# Side-chain swaps in a minibinder for a dioxygenase beta subunit

The target is a bacterial aromatic-ring-hydroxylating dioxygenase subunit beta.

Target sequence: MSNHDTLNGFSGPLAQAIEFIWREAELLDHKHYAEWATLWSESGKYIVPIDPDTEDFEATLNYAYDDARMRDLRIERLTAGYSPSAVDAAKTIRTVSRFRLVEAAGDIVEVNSAQLLYAYKRGVHTPFVADLNHRIRFTDGVPSLERKVVRLINSTDSLSALGFLL

Starting binder sequence: DDDDEDDYFSNPPFASNTLEQFQRIKKKYGKKHLKRVFKKHAKFVRDLVSALKRKGWDDILNQVLAILKDVFSGQ

In silico complex, binder last:
């Protein structure tokens, strides 16, 4: 395996995006939701599509299509005890891997990746497996999240309410 | 007891987001387009209506049903 092929996406824009994505993953697993909210640009969208193949999220239905207001409401529910699942929150560990640079143009870095997430609650381990897409803007070296798409491999099945964020 | 964990669709923030998606799609793309979206995601729409009925969130339920009636009766 050549160093050129292995490192082509791991220096510069991709490496910075990977660090940001791993920081996001850690914040979510440790339930540091207030800090997670600060990662987002004002116009950022958190999207969990129903159709795993859609690219036109605005024109169709999604499990989540969240602007900042709706992300704040989800966080409030997860932290304020409005739901039994928030009080009895699942423990999660996720890994994000298989990073592939989609675009690095101007201040924007777009990355595809794979997420394996296990939630543990009341003796039951439940996997959540998805392809992710992140669009990250770097302003003076500071990253902000402009879009996160979580394409669950079972998105056409019924989903239960989650006591965590994907 | 089986209601300790809300369905994904029936949680107030999630149900409101879904209703807003219906309204946005109808406004921007028209009733014919929303009808196609409802048909494509019929299971999701049925699961949403069922969950809203089960939870008794009548204001949101009635708005969802009104949109469904408008879209399917306005041929």
């Amino acid at each position: 395996m050549s160093n050129h092929d292995t490192l082509n996406g791991f220096s510069g824009p991709l490496a910075q995006a990977i660090e940001f994505i791993w920081r996001e993953a850690e914040l979510l697993d440790h339930k540091h939701y207030a800090e997670w909210a600060t990662l987002w640009s004002e116009s950022g969208k958190y999207i969990v599509p129903i159709d795993p193949d859609t690219e036109d999220f605005e024109a169709t239905l999604n499990y989540a299509y969240d602007d900042a207001r709706m992300r704040d409401l989800r966080i409030e529910r997860l932290t304020a005890g409005y739901s039994p699942s928030a009080v009895d929150a699942a423990k999660t560990i996720r890994t994000v891997s298989r990073f592939r640079l989609v675009e690095a143009a101007g201040d924007i870095v777009e990355v595809n990746s794979a997420q394996l997430l296990y939630a543990y609650k009341r003796g039951v381990h439940t996997p959540f497996v998805a392809d992710l897409n992140h669009r990250i803007r770097f302003t003076d070296g500071v990253p902000s999240l402009e879009r996160k798409v979580v394409r669950l491999i079972n998105s056409t099945d019924s989903l239960s309410a989650l006591g965590f964020l994907l | 007891d089986d209601d300790d964990e809300d369905d994904y669709f029936s949680n107030p923030p999630f149900a409101s987001n879904t209703l807003e998606q219906f309204q946005r799609i109808k406004k921007k793309y028209g009733k014919k387009h929303l009808k196609r979206v409802f048909k494509k995601h019929a299971k999701f729409v049925r699961d949403l209506v069922s969950a809203l009925k089960r939870k008794g969130w009548d204001d949101i339920l009635n708005q969802v049903l009104a949109i469904l009636k408008d879209v399917f009766s306005g041929q």

All structures and binding outcomes here are computed predictions, and none has been measured in an experiment.

## 1. D6I/Y8Q

With D6I/Y8Q, predicted binding is essentially unchanged. In the binder's opening loop, D6 gives up a salt bridge to target R77, and isoleucine rests against target S160 instead. Y8 had packed against target Y63 and A161 and hydrogen-bonded to that tyrosine's backbone, whereas glutamine only grazes the area. The contacts do not explain why these losses cost so little. The starting sequence remains the working design.

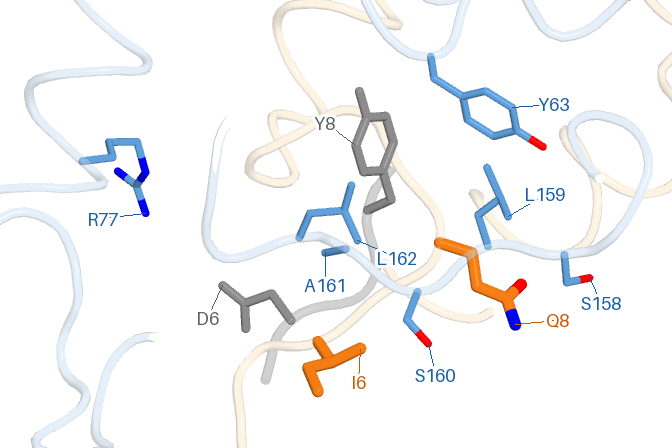
D6I/Y8Q near target Y63, R77, S160 and A161, with old side chains in gray, new ones in orange and target residues in blue. Dashes in these pictures mark polar contacts in a single prediction; the text goes by what most predictions agree on, which may be fewer bonds.

## 2. F9Y/F14W

The F9Y/F14W candidate is predicted to bind about as well as the working design. Binder F9 lay against target Y63, and F14, in helix 1, against target R74. Both larger rings make only light contact, while binder P13 gains packing with target R74 and R77. Gains and losses may cancel, and neither swap is kept.

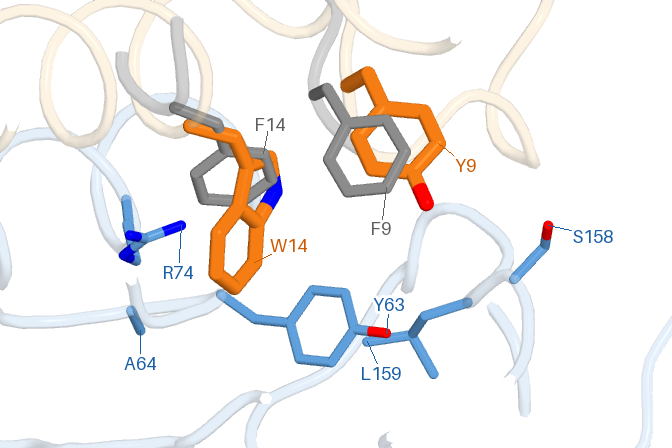
F9Y/F14W with target Y63, R74, S158 and L159.

## 3. N11E/S16L

N11E/S16L is predicted to improve binding. In the binder loop, glutamate preserves the packing of N11 against target R77 and adds a salt bridge. In helix 1, S16 had no stable partner, but leucine reaches target M70, a good match for a nonpolar side chain. Either swap could be responsible, and both enter the working design.

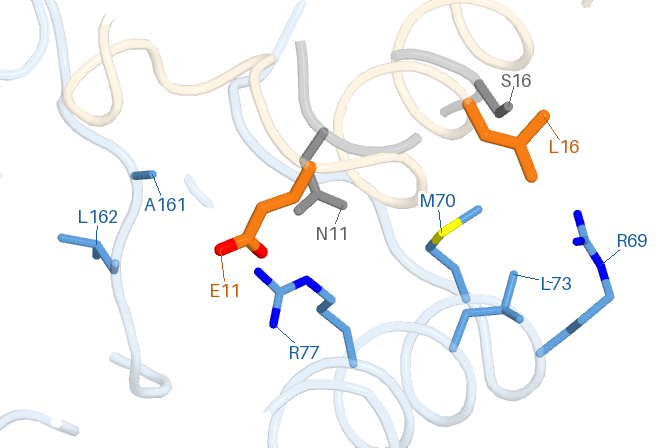
N11E/S16L with target R69, M70, L73 and R77.

## 4. R24H/H33N

R24H/H33N is expected to make a weaker binder. R24, in helix 1, hydrogen-bonded to the backbone of target E58 and packed against target E58 and Y65. The shorter histidine still engages the glutamate but loses the tyrosine. In helix 2, asparagine fails to replace the hydrogen bond from H33 to the backbone of target A59. Lost reach at either position may be the cause, so both original residues stay.

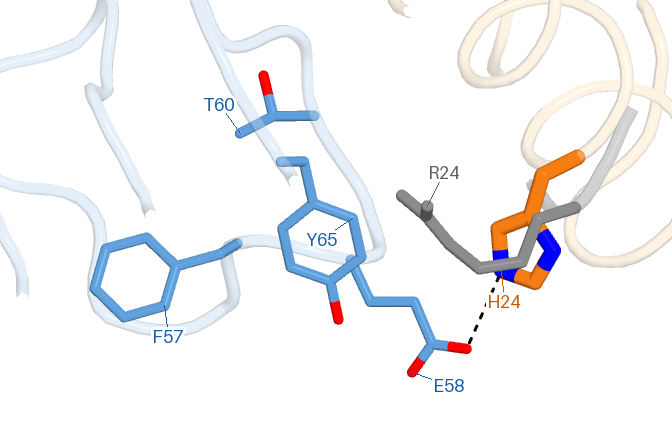
R24H with target F57, E58, T60 and Y65.

## 5. K40S

K40S leaves predicted binding about the same. Serine removes the salt bridge between binder helix 2 and target D51 and finds no lasting contact of its own. Neighbouring binder H41 picks up a hydrogen bond to that aspartate, which may compensate. The working design keeps K40.

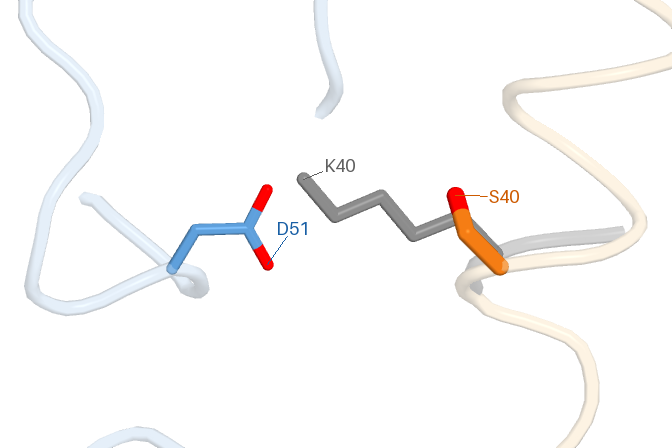
K40S beside target D51.

## 6. F14A

The F14A candidate is predicted to bind better. The phenyl ring had leaned on target R74, which alanine hardly reaches. However, binder Y8 and N17 now hydrogen-bond to that arginine, and binder P12 packs against target R77. Removing the ring plausibly lets polar partners approach the arginine's charged tip, so a swap can matter through its neighbours. F14A is carried forward.

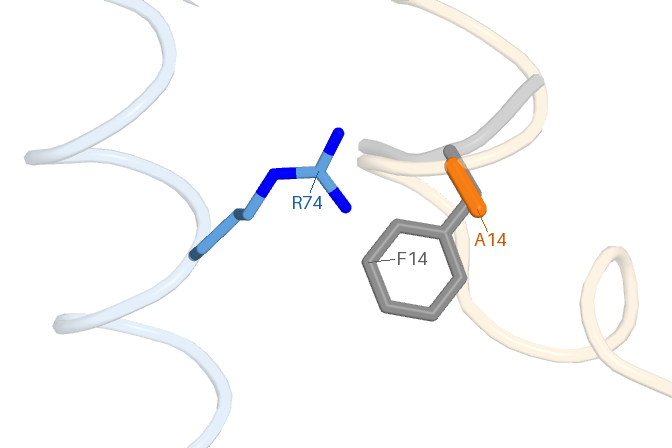
F14A beside target R74.

## 7. F22M

Predicted binding improves with F22M. In helix 1, F22 packed against target L61, while methionine only brushes it. Binder I25 and F38 now contact that leucine, although H41 lets go of it and N17 loses its bond to target R74. A flexible side chain may allow the surrounding nonpolar residues to fit more closely than a rigid ring does. F22M joins the working design.

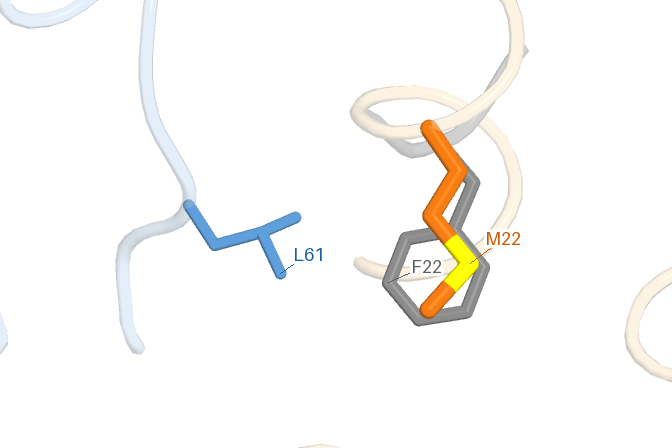
F22M beside target L61.

## 8. K28N

K28N is predicted to have little effect on binding. The helix 1 lysine lay along target E58 and formed a salt bridge with it, and asparagine keeps neither contact. This charge pair appears dispensable, perhaps because water competes well for both partners. The swap is set aside.

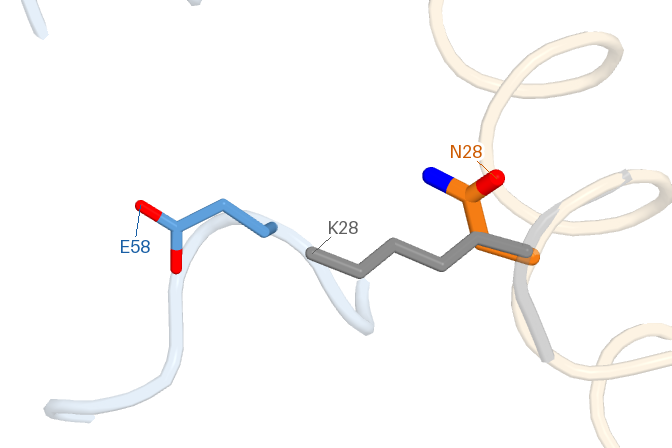
K28N beside target E58.

## 9. E11S/D70E

E11S/D70E is expected to give a binder of similar strength. Serine loses the salt bridge to target R77, while binder position 70, in helix 4, has no steady contact with either acid in place. Binder N17 regains its bond to target R74, possibly offsetting the loss. The result hints that the E11 bridge is not essential. Neither swap is adopted.

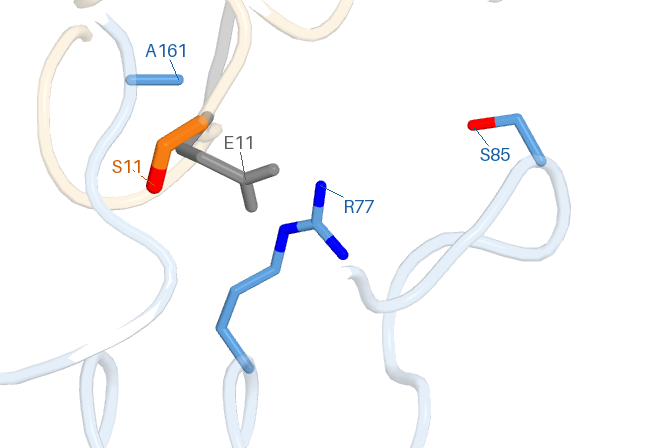
E11S with target R77, S85 and A161.

## 10. P13K

P13K is predicted to impair binding. Near the start of binder helix 1, proline fits against target L73, R74 and R77, and lysine retains only the leucine contact. Lost packing and a positive charge placed near two arginines are both plausible causes. P13 stays.

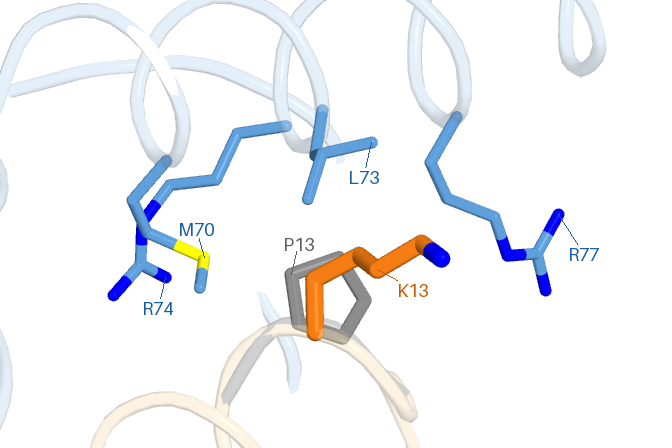
P13K with target M70, L73, R74 and R77.

## 11. E11D

Predicted binding is about unchanged by E11D. Aspartate is one carbon shorter but still forms the salt bridge to target R77, and binder N17 again bonds to target R74. The loop seems to accommodate either acid, and the working design retains E11.

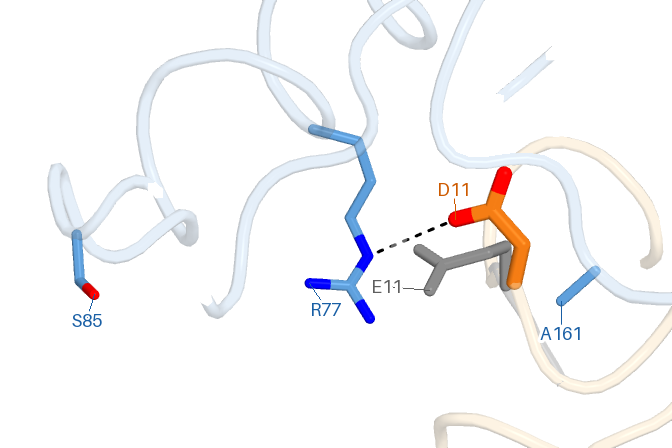
E11D with target R77, S85 and A161.

## 12. P12Y

The P12Y candidate is predicted to bind no better or worse. At the start of helix 1, proline packed against target R77, whereas tyrosine lies against target L73. This looks like an even exchange of contacts along one target helix, and it is not carried forward.

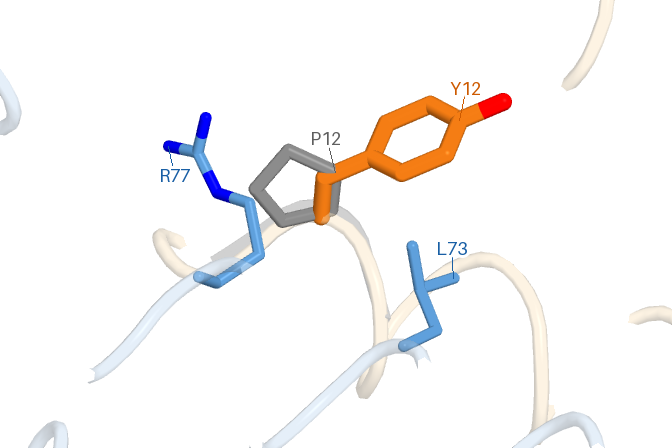
P12Y with target L73 and R77.

## 13. D6K

D6K makes little difference to predicted binding. In the working design, D6 forms a backbone-to-backbone hydrogen bond with target A161. Lysine merely skims target L159, S160 and A161. Tolerance of a charge reversal suggests that this loop side chain contributes little. D6 remains.

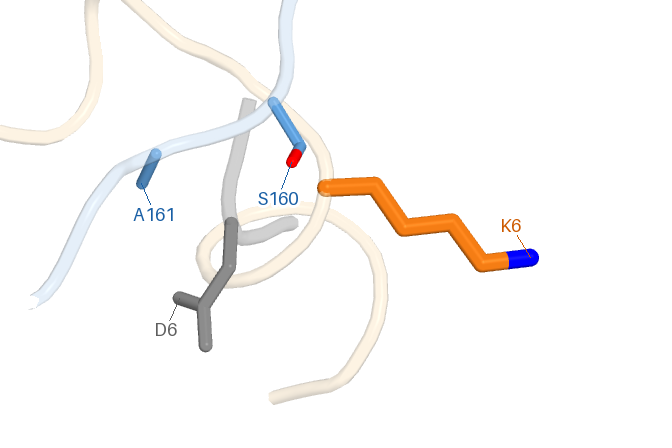
D6K with target S160 and A161.

## 14. D2N

With D2N, predicted binding holds steady. Neither residue makes a stable target contact from this spot near the binder's N-terminus, which probably explains why removing the charge matters so little. A hydrogen bond appears between binder D47 and target S158 without evident benefit. The swap is dropped.

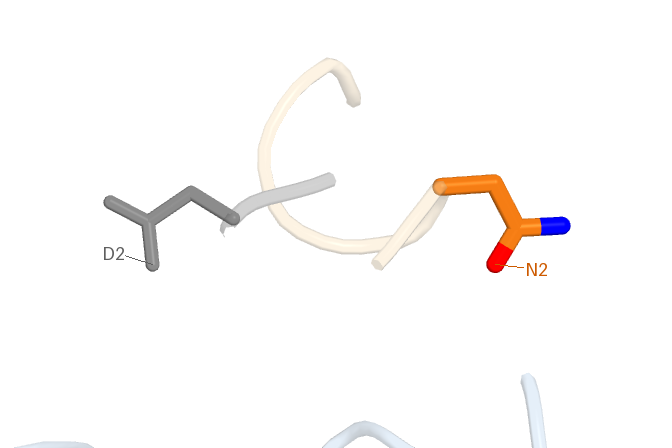
D2N, with the old binder overlaid on the new pose and no target residue near enough to draw.

## 15. A14V/N17I

Predicted binding is reduced by A14V/N17I. Valine, like alanine, makes only slight contact with target R74. Isoleucine preserves the packing of binder N17 against target M70, but cannot supply its hydrogen bonds to target D66 and the backbone of target Y65. Binder P12, P13 and I25 also lose some packing. The missing bonds are a likely cause, though added bulk at position 14 may contribute. Neither swap is kept.

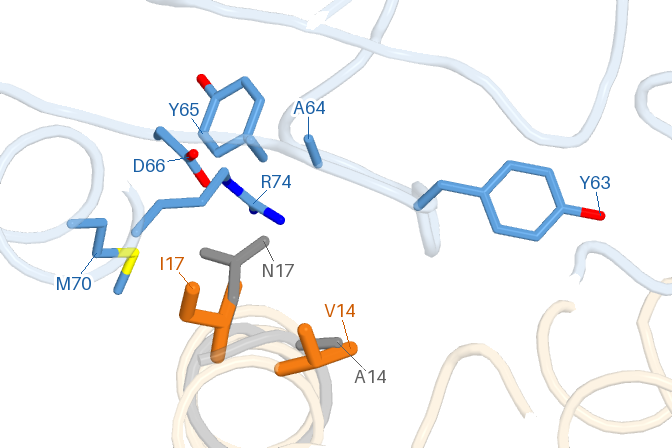
A14V/N17I with target Y65, D66, M70 and R74.

## 16. K40R

K40R is expected to bind much like the working design. Arginine maintains the salt bridge from helix 2 to target D51. Since serine was also tolerated, this position seems to place few demands on its side chain. K40 is retained.

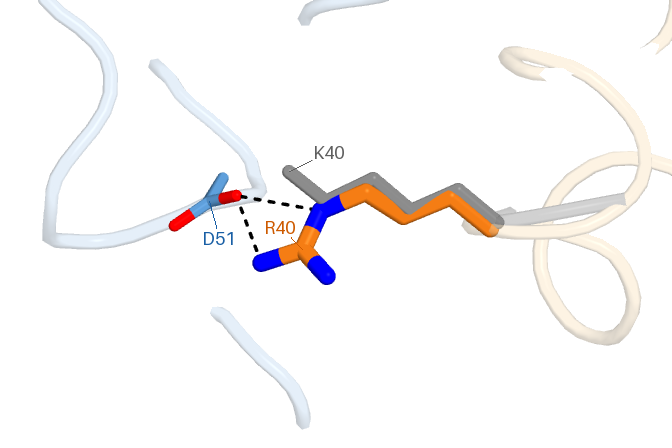
K40R beside target D51.

## 17. N17L/F44W

The N17L/F44W candidate is predicted to bind far worse. Leucine still touches target M70 but forfeits the hydrogen bonds to target Y65 and D66. In helix 3, tryptophan contacts target I50, L61 and Y63, just as F44 did. Binder Y8, L16 and Q21 each lose a packing contact. The lost polar bonds again look important, but the larger ring could also disturb the fit, and the two effects cannot be separated. Both swaps are rejected.

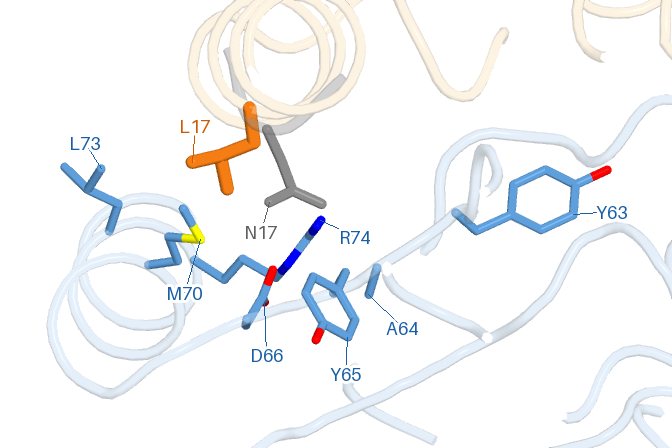
N17L with target Y63, Y65, D66 and M70.

## The final design and what this target favors

The best design is candidate 7, which carries N11E/F14A/S16L/F22M and is predicted to bind far better than the start.

Final binder sequence: DDDDEDDYFSEPPAALNTLEQMQRIKKKYGKKHLKRVFKKHAKFVRDLVSALKRKGWDDILNQVLAILKDVFSGQ

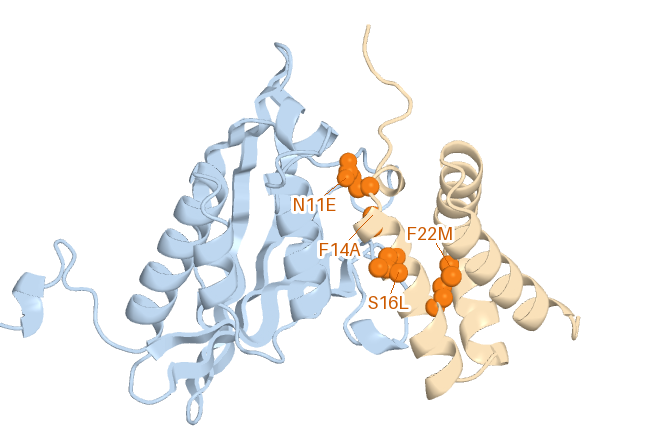
The final complex, with the target in pale blue, the binder in pale orange and side chains that differ from the start as orange spheres.

The predictions favor an interface built mainly on binder helix 1. Proline at position 13 suits the target's L73, R74 and R77 patch. A small alanine at 14 does better than phenylalanine beside target R74, as does a flexible methionine at 22 beside target L61. An acid at 11 and leucine at 16 help as a pair, though the acid appears replaceable.

They also favor keeping binder N17, R24 and H33, which hydrogen-bond to the target backbone, although each was changed only alongside another residue. Binder I25, V37, F38 and F44 form a nonpolar cluster around target L61, and binder E20 and Q21 pair with target R69 and N62, but none of these was tested alone. The binder's opening loop and its salt bridges at 28 and 40 are more forgiving.

The changes to avoid are lysine at binder position 13, shortening 24 and 33 together, and probably any nonpolar replacement at 17 that keeps the packing but gives up the hydrogen bonds.